The target is a flagellar protein from Bacillota, possibly a single domain of it: MAELANCSRCDRLFLKGARTICQNCYQQEEEAFRTVYQFMSKRKNREATMSEIVENTGVDEELIIKFIKEKRLLPSEFPNIGYPCSHCGNYITAGNLCISCREKLKKDLQQYEAQKERRIEEDKERQKTYYSFDD

The starting minibinder is: SILKMQIRATKQRIEYYKEAVKKLKIEHAEVKKALKEAPPAFKAAVQKEYDIVKMNLLDSQQNLLMNLYRLKKLEIELAAEEANN

Structure prediction before any mutation:
């Protein structure tokens, strides 16, 4: 069943089905995708960078990133298509973080989880001692 | 409290992405095998499927990582709030 919702792009009310954007915004995004894809499908433009795509099509970088994240623009077809890592700015083709930033987060989490497990075991040992005194 | 509700929601997202990663690892292995075994006429189509599954697996792994990190930050905030009481 369709429900009234606000369009996630223009904030107007629409009857929400499978999409989170209204029909007008959807048509605008599909036109933008056609423009970008037609530009990049030409042999001379297949290796275009994000900057070159924006300059030649006028399509906002954020929308092009959306197309990449939706797997409509694949790095196997367009080798220089990418967007900056959220943390360090290195260009990536999937996700939010480059390899270096991911490894930093994993290491930090491993240390935190080890410390957390040590605290939990220490708390269990204190509870054992407490029960022993009460007995 | 608002922090305890956020922690609960973050833990639910972590479980969701753990399950998604598990399923995508299976799918990734299956499509990788299919790519090696594909007849030449189908290699391009199977390659595209492999690329999509590989990217979906990476996306789910990163979402899991980001939510684990968010949980760490929320737990530190909660501990600090409780120490001030």
């Amino acid at each position: 069943m369709a429900e009234l919702a606000n369009c996630s792009r223009c904030d107007r009310l629409f009857l929400k089905g499978a999409r989170t954007i209204c029909q007008n915004c959807y048509q605008q995004e599909e036109e933008a995708f056609r423009t970008v894809y037609q530009f990049m499908s030409k042999r001379k433009n297949r290796e275009a960078t994000m900057s070159e795509i924006v300059e030649n099509t006028g399509v906002d970088e954020e929308l092009i990133i959306k197309f990449i994240k939706e797997k409509r623009l694949l790095p196997s077809e367009f080798p220089n298509i990418g967007y900056p890592c959220s943390h360090c700015g290195n260009y990536i083709t999937a996700g939010n973080l480059c390899i270096s930033c991911r490894e930093k987060l994993k290491k930090d989490l491993q240390q935190y989880e080890a410390q957390k497990e040590r605290r939990i075991e220490e708390d269990k040992e204190r509870q054992k001692t407490y029960y022993s005194f009460d007995d | 409290s608002i922090l305890k509700m956020q922690i609960r929601a973050t833990k639910q997202r972590i479980e969701y992405y753990k399950e998604a990663v598990k399923k995508l690892k299976i799918e990734h292995a299956e499509v990788k095998k299919a790519l090696k075994e594909a007849p030449p006429a189908f290699k391009a189509a199977v390659q595209k499927e492999y690329d999509i599954v590989k990217m979906n697996l990476l996306d789910s792994q990163q979402n899991l990582l980001m939510n684990l990190y968010r949980l760490k930050k929320l737990e530190i905030e909660l501990a600090a709030e409780e120490a001030n009481n």

Every structure and binding outcome here comes from computation rather than experiment.

M55N renders the binder neither more nor less potent in predicted binding. Binder M55, on helix 2, rests against target K71 and P75, whereas asparagine meets target K69 in a shifted pose. Binder D59 moves its salt bridge from target K71 to K69, and hydrogen bonds to target S76 and K71 disappear. The starting design remains the current lead.

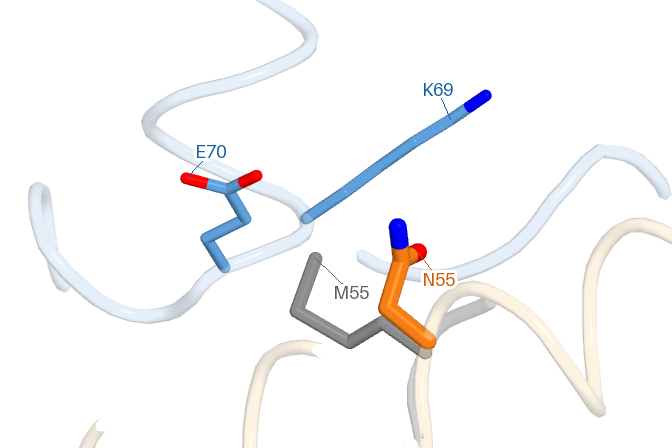
M55N beside target K69 and E70, with the old binder laid onto the new pose; the old side chain is gray, the new one orange and target residues blue. These views use one predicted model apiece and draw its polar contacts as dashes; the description keeps to bonds found in a majority of the models.

For D59E+L65Y, predicted binding is far lower. In the current lead, D59 pairs with target K71 and hydrogen-bonds to the G95 backbone, while binder L65 lies against target R102, L105 and K106. The variant cannot be placed reliably. Either larger side chain may disturb the fit.

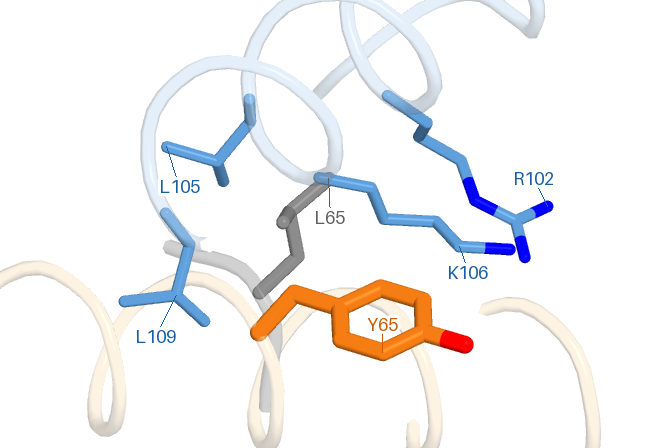
L65Y with target R102, L105, K106 and L109.

The binder carrying M55W+K72I falls far short of the current lead in computed binding. Binder K72 had formed a salt bridge with target D108 and touched L109 and Y112. No dependable pose emerges, so the cause could be the bulky tryptophan, the branched isoleucine or both.

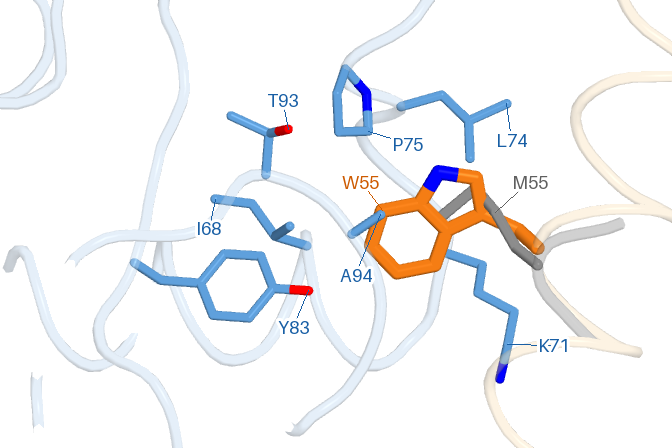
M55W among target residues including K71, L74, P75 and A94.

In the K72M variant, predicted recognition of the target is greatly improved, making it the current lead. Methionine gives up the salt bridge but lies against target D108, L109 and Y112. A flexible, uncharged chain plausibly suits the leucine and aromatic ring better than lysine does. The pose also shifts, which may contribute: binder D59 gains a salt bridge to target K69 and a hydrogen bond to N96, while binder D51 and N56 lose their hydrogen bonds.

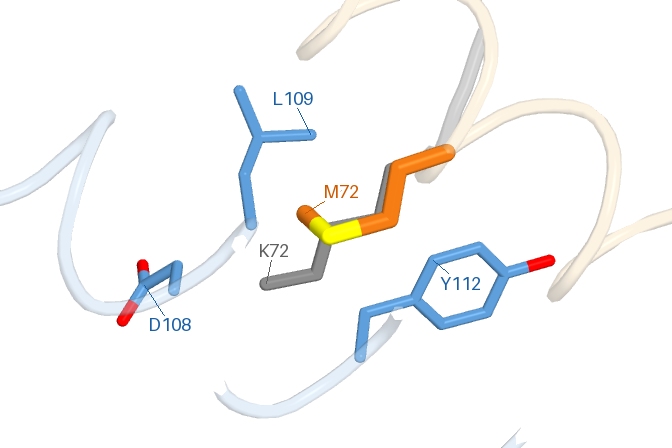
K72M with target D108, L109 and Y112, the old binder laid onto the new pose.

With K48R, the modelled hold on the target is essentially unchanged. Binder K48 has no steady partner in the current lead, and arginine reaches a hydrogen bond with target Y26. That bond brings no evident benefit, and the edit is set aside.

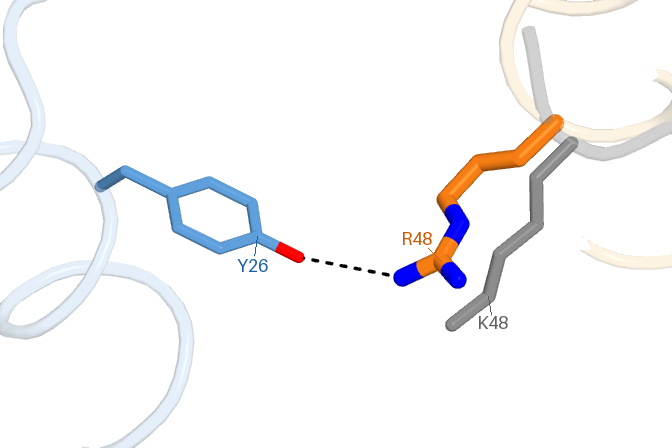
K48R beside target Y26.

If the binder acquires M72Y, the complex is expected to be less stable. Tyrosine still meets target L109 and Y112 but leaves D108. Elsewhere, binder I76 parts from target Y112, binder Q62 stops packing against target L97, and the salt bridge to target K69 breaks. The rigid ring may seat the whole helix less well.

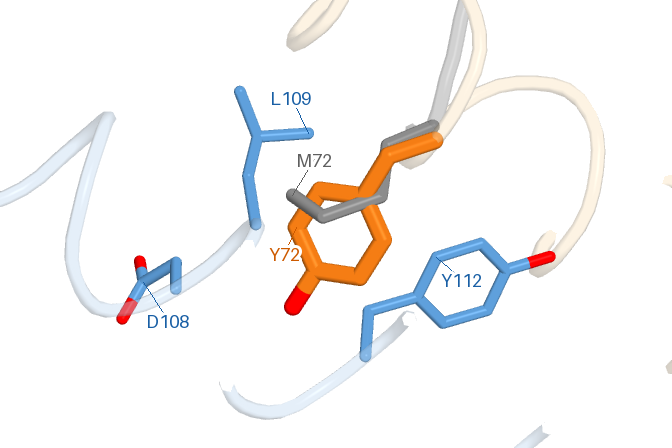
M72Y with target D108, L109 and Y112.

V53Y+Y69E makes the binder far less potent in predicted binding. Binder V53 only grazes target A18, but binder Y69 contacts target H87, L105, D108 and L109 and hydrogen-bonds to D108. The variant has no trustworthy pose. Replacing that ring with a negative charge near an aspartate is a plausible cause, though V53Y may share responsibility.

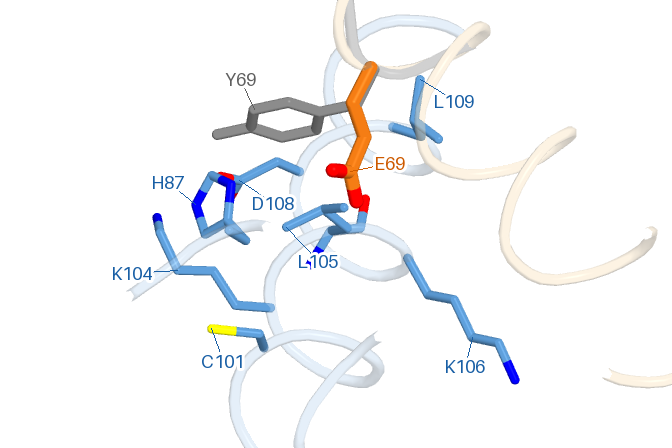
Y69E laid onto the earlier pose, near target H87, L105, D108 and L109.

For M66I+Y69V, computed binding is much lower. At binder position 66, isoleucine keeps target L97 but loses S86. At position 69, valine retains only target L105, apparently too short to cover the surface that tyrosine spans, and it has no hydroxyl to offer D108.

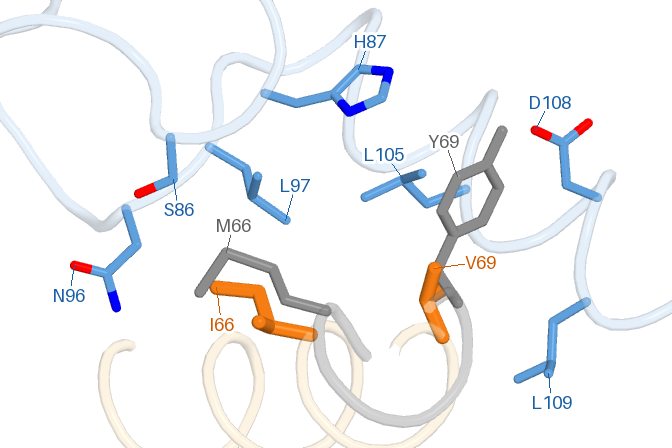
M66I+Y69V with target S86, H87, L97, L105 and D108.

Carrying K48R+D51N, the binder outperforms the current lead in predicted binding and takes its place. Neither original residue had a steady contact. Now binder R48 forms a salt bridge with target E30, despite the like charge of target R72 nearby, and binder N51 rests on target K71. Since K48R alone made little difference, the gain appears to need D51N, either by itself or in cooperation with the arginine.

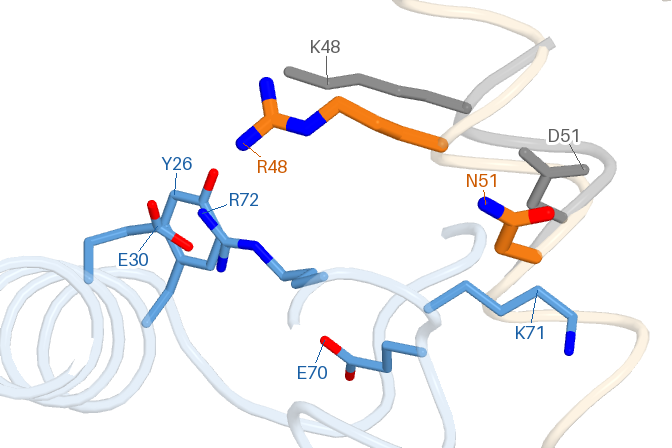
K48R+D51N with target Y26, E30, E70, K71 and R72.

In the Y69F variant, modelled recognition is poorer than in the current lead. Phenylalanine preserves the packing against target L105 and D108 but cannot hydrogen-bond to D108. Because the edit removes only a hydroxyl, it suggests that this bond adds something the ring alone cannot supply.

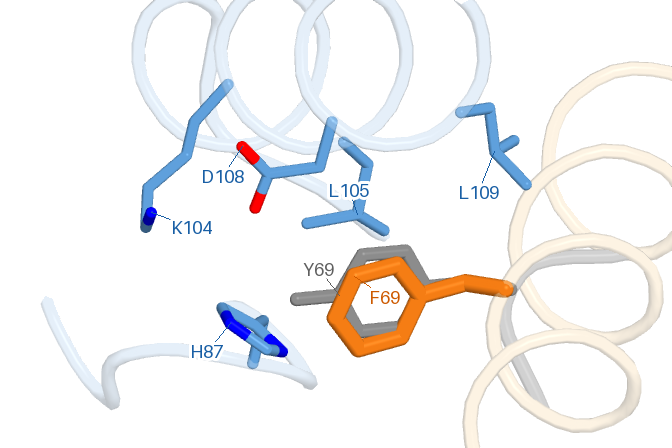
Y69F with target H87, L105, D108 and L109.

With Q62F, the predicted hold stays about the same, and the current lead stands. Binder Q62 hydrogen-bonds to the backbone of target loop residues N96 and L97. Phenylalanine forfeits those bonds and lies against target S86, N96 and L97. New hydrogen bonds from binder N51 and N56 to the target backbone, at E70 and A18 respectively, may compensate.

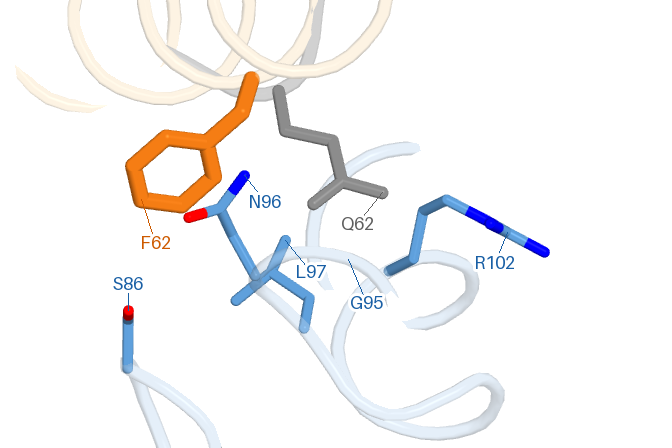
Q62F with target S86, G95, N96, L97 and R102.

Should the binder acquire M72N+I76Y, the complex is expected to be far less stable. Binder N72 keeps target L109 and Y112 but loses D108, and binder Y76 finds no lasting partner where isoleucine had touched target Y112. Both edits plausibly erode the nonpolar packing around that ring, and their effects cannot be separated.

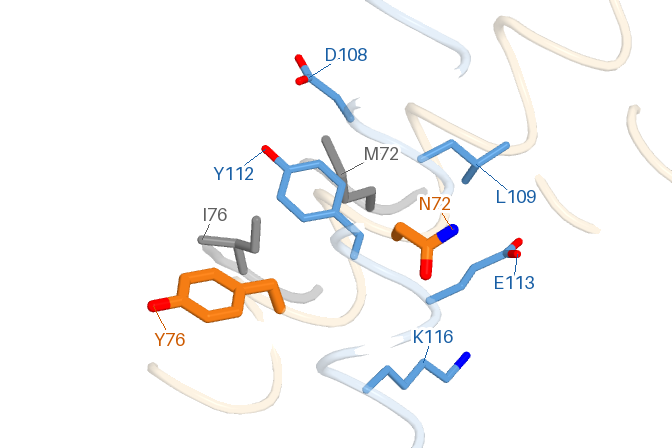
M72N+I76Y with target D108, L109, Y112, E113 and K116.

Q62M leaves the binder less potent in computed binding. Methionine touches target N96 and L97 but loses glutamine's bonds to their backbone, along with its contacts to target G95 and R102. Phenylalanine lost these too, but that variant gained a different set of contacts elsewhere, which may explain why it fared better.

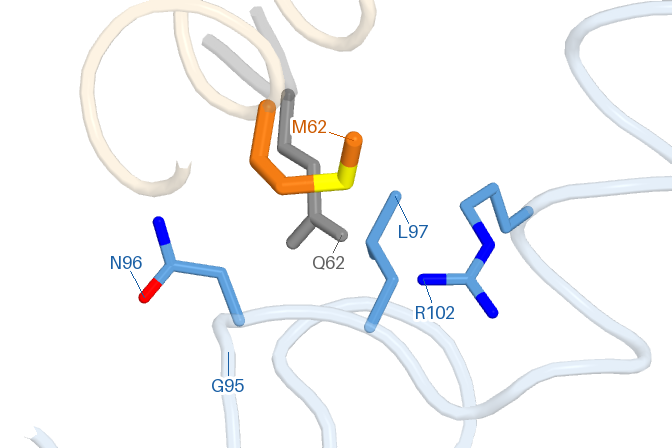
Q62M with target G95, N96, L97 and R102.

For I52R+M66L, predicted binding is lower. Binder I52 sits against target E70, which arginine merely brushes despite its complementary charge. Leucine at binder position 66 keeps target L97, while binder E49 loses target A18. Looser packing near position 52 is a possible cause, but neither edit is tested alone.

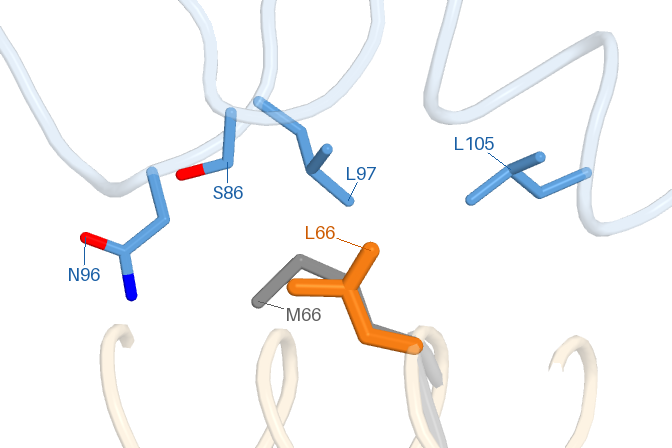
M66L with target S86, N96, L97 and L105.

The binder bearing I52L+Y69N underperforms the current lead by a wide margin in modelled binding. Leucine maintains the contact with target E70. Asparagine keeps target L105 but neither touches nor bonds to D108, and binder E75 loses its salt bridge to target K116. The other replacements of binder Y69 make Y69N the likelier cause.

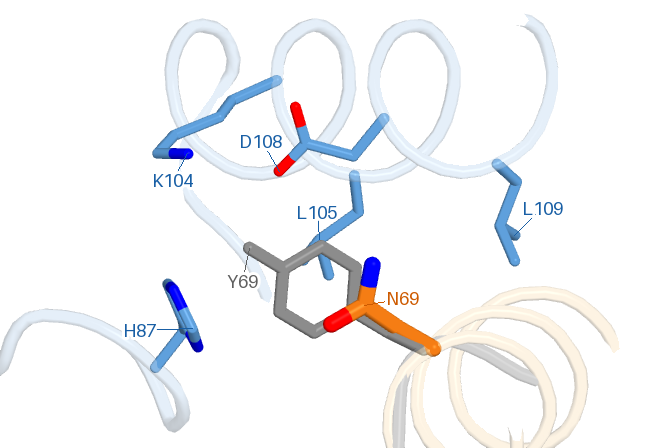
Y69N with target H87, L105, D108 and L109.

In the M55A+Q62D variant, predicted recognition improves, and both edits pass into the current lead. Binder D62 keeps the hydrogen bonds to the backbone of target N96 and L97 and adds a salt bridge with R102. Binder A55 still touches target K69 and E70 despite its small size. Elsewhere, binder N63 gains a hydrogen bond to target N96, and binder L58 and L65 reach target A94 and L97, respectively. The new charge pair is an attractive explanation, although alanine may also help the helix settle.

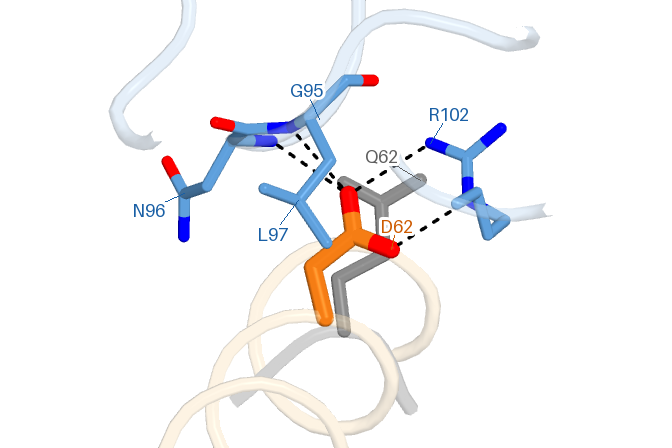
Q62D with target G95, N96, L97 and R102.

With M66I, the computed hold is about unchanged, and the edit is not kept. Isoleucine retains target L97 and loses S86, so the S86 contact seems dispensable. This also points to Y69V as the main liability in M66I+Y69V, although that pair was made on an earlier lead.

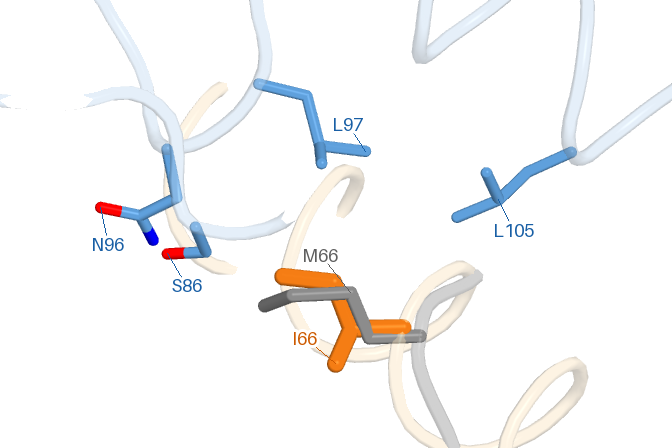
M66I with target S86, N96, L97 and L105.

The best design overall carries K48R+D51N+M55A+Q62D+K72M, has a confidently modelled interface, and is predicted to bind far better than the start: SILKMQIRATKQRIEYYKEAVKKLKIEHAEVKKALKEAPPAFKAAVQREYNIVKANLLDSQDNLLMNLYRLMKLEIELAAEEANN

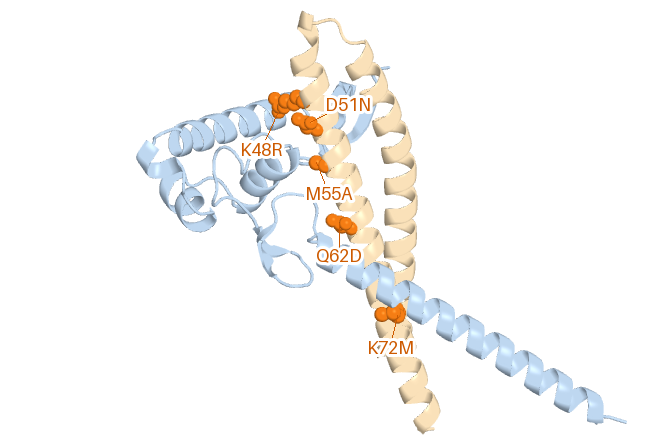
The final complex, with the target pale blue, the binder pale orange and the side chains that differ from the start as orange spheres.

The predictions favor a binder whose helix 2 lays a largely nonpolar face along the target helix running through L105, L109 and Y112. Binder L65, L68, Y69, M72 and I76 supply that face, with E75 beside them bonding to target Y112 and K116. The clearest preferences are methionine at position 72, which does better than lysine or tyrosine, and tyrosine at 69, which offers both a ring for packing and a hydroxyl for target D108.

At the target loop around N96 and L97, the favored design uses aspartate at binder position 62 to engage both the backbone and nearby target R102, an edit that comes paired with a small alanine at binder position 55. Position 66 accepts methionine or isoleucine against target L97. Toward the start of helix 2, binder D59 pairs with target K69, and binder R48 and N51 are favored together, facing target E30 and K71.

The predictions argue against replacing binder Y69, even with phenylalanine, and against tyrosine at 72 or methionine at 62. D59E+L65Y, M55W+K72I, M72N+I76Y and I52R+M66L are also disfavored, though the evidence applies to each pair and not to its separate edits.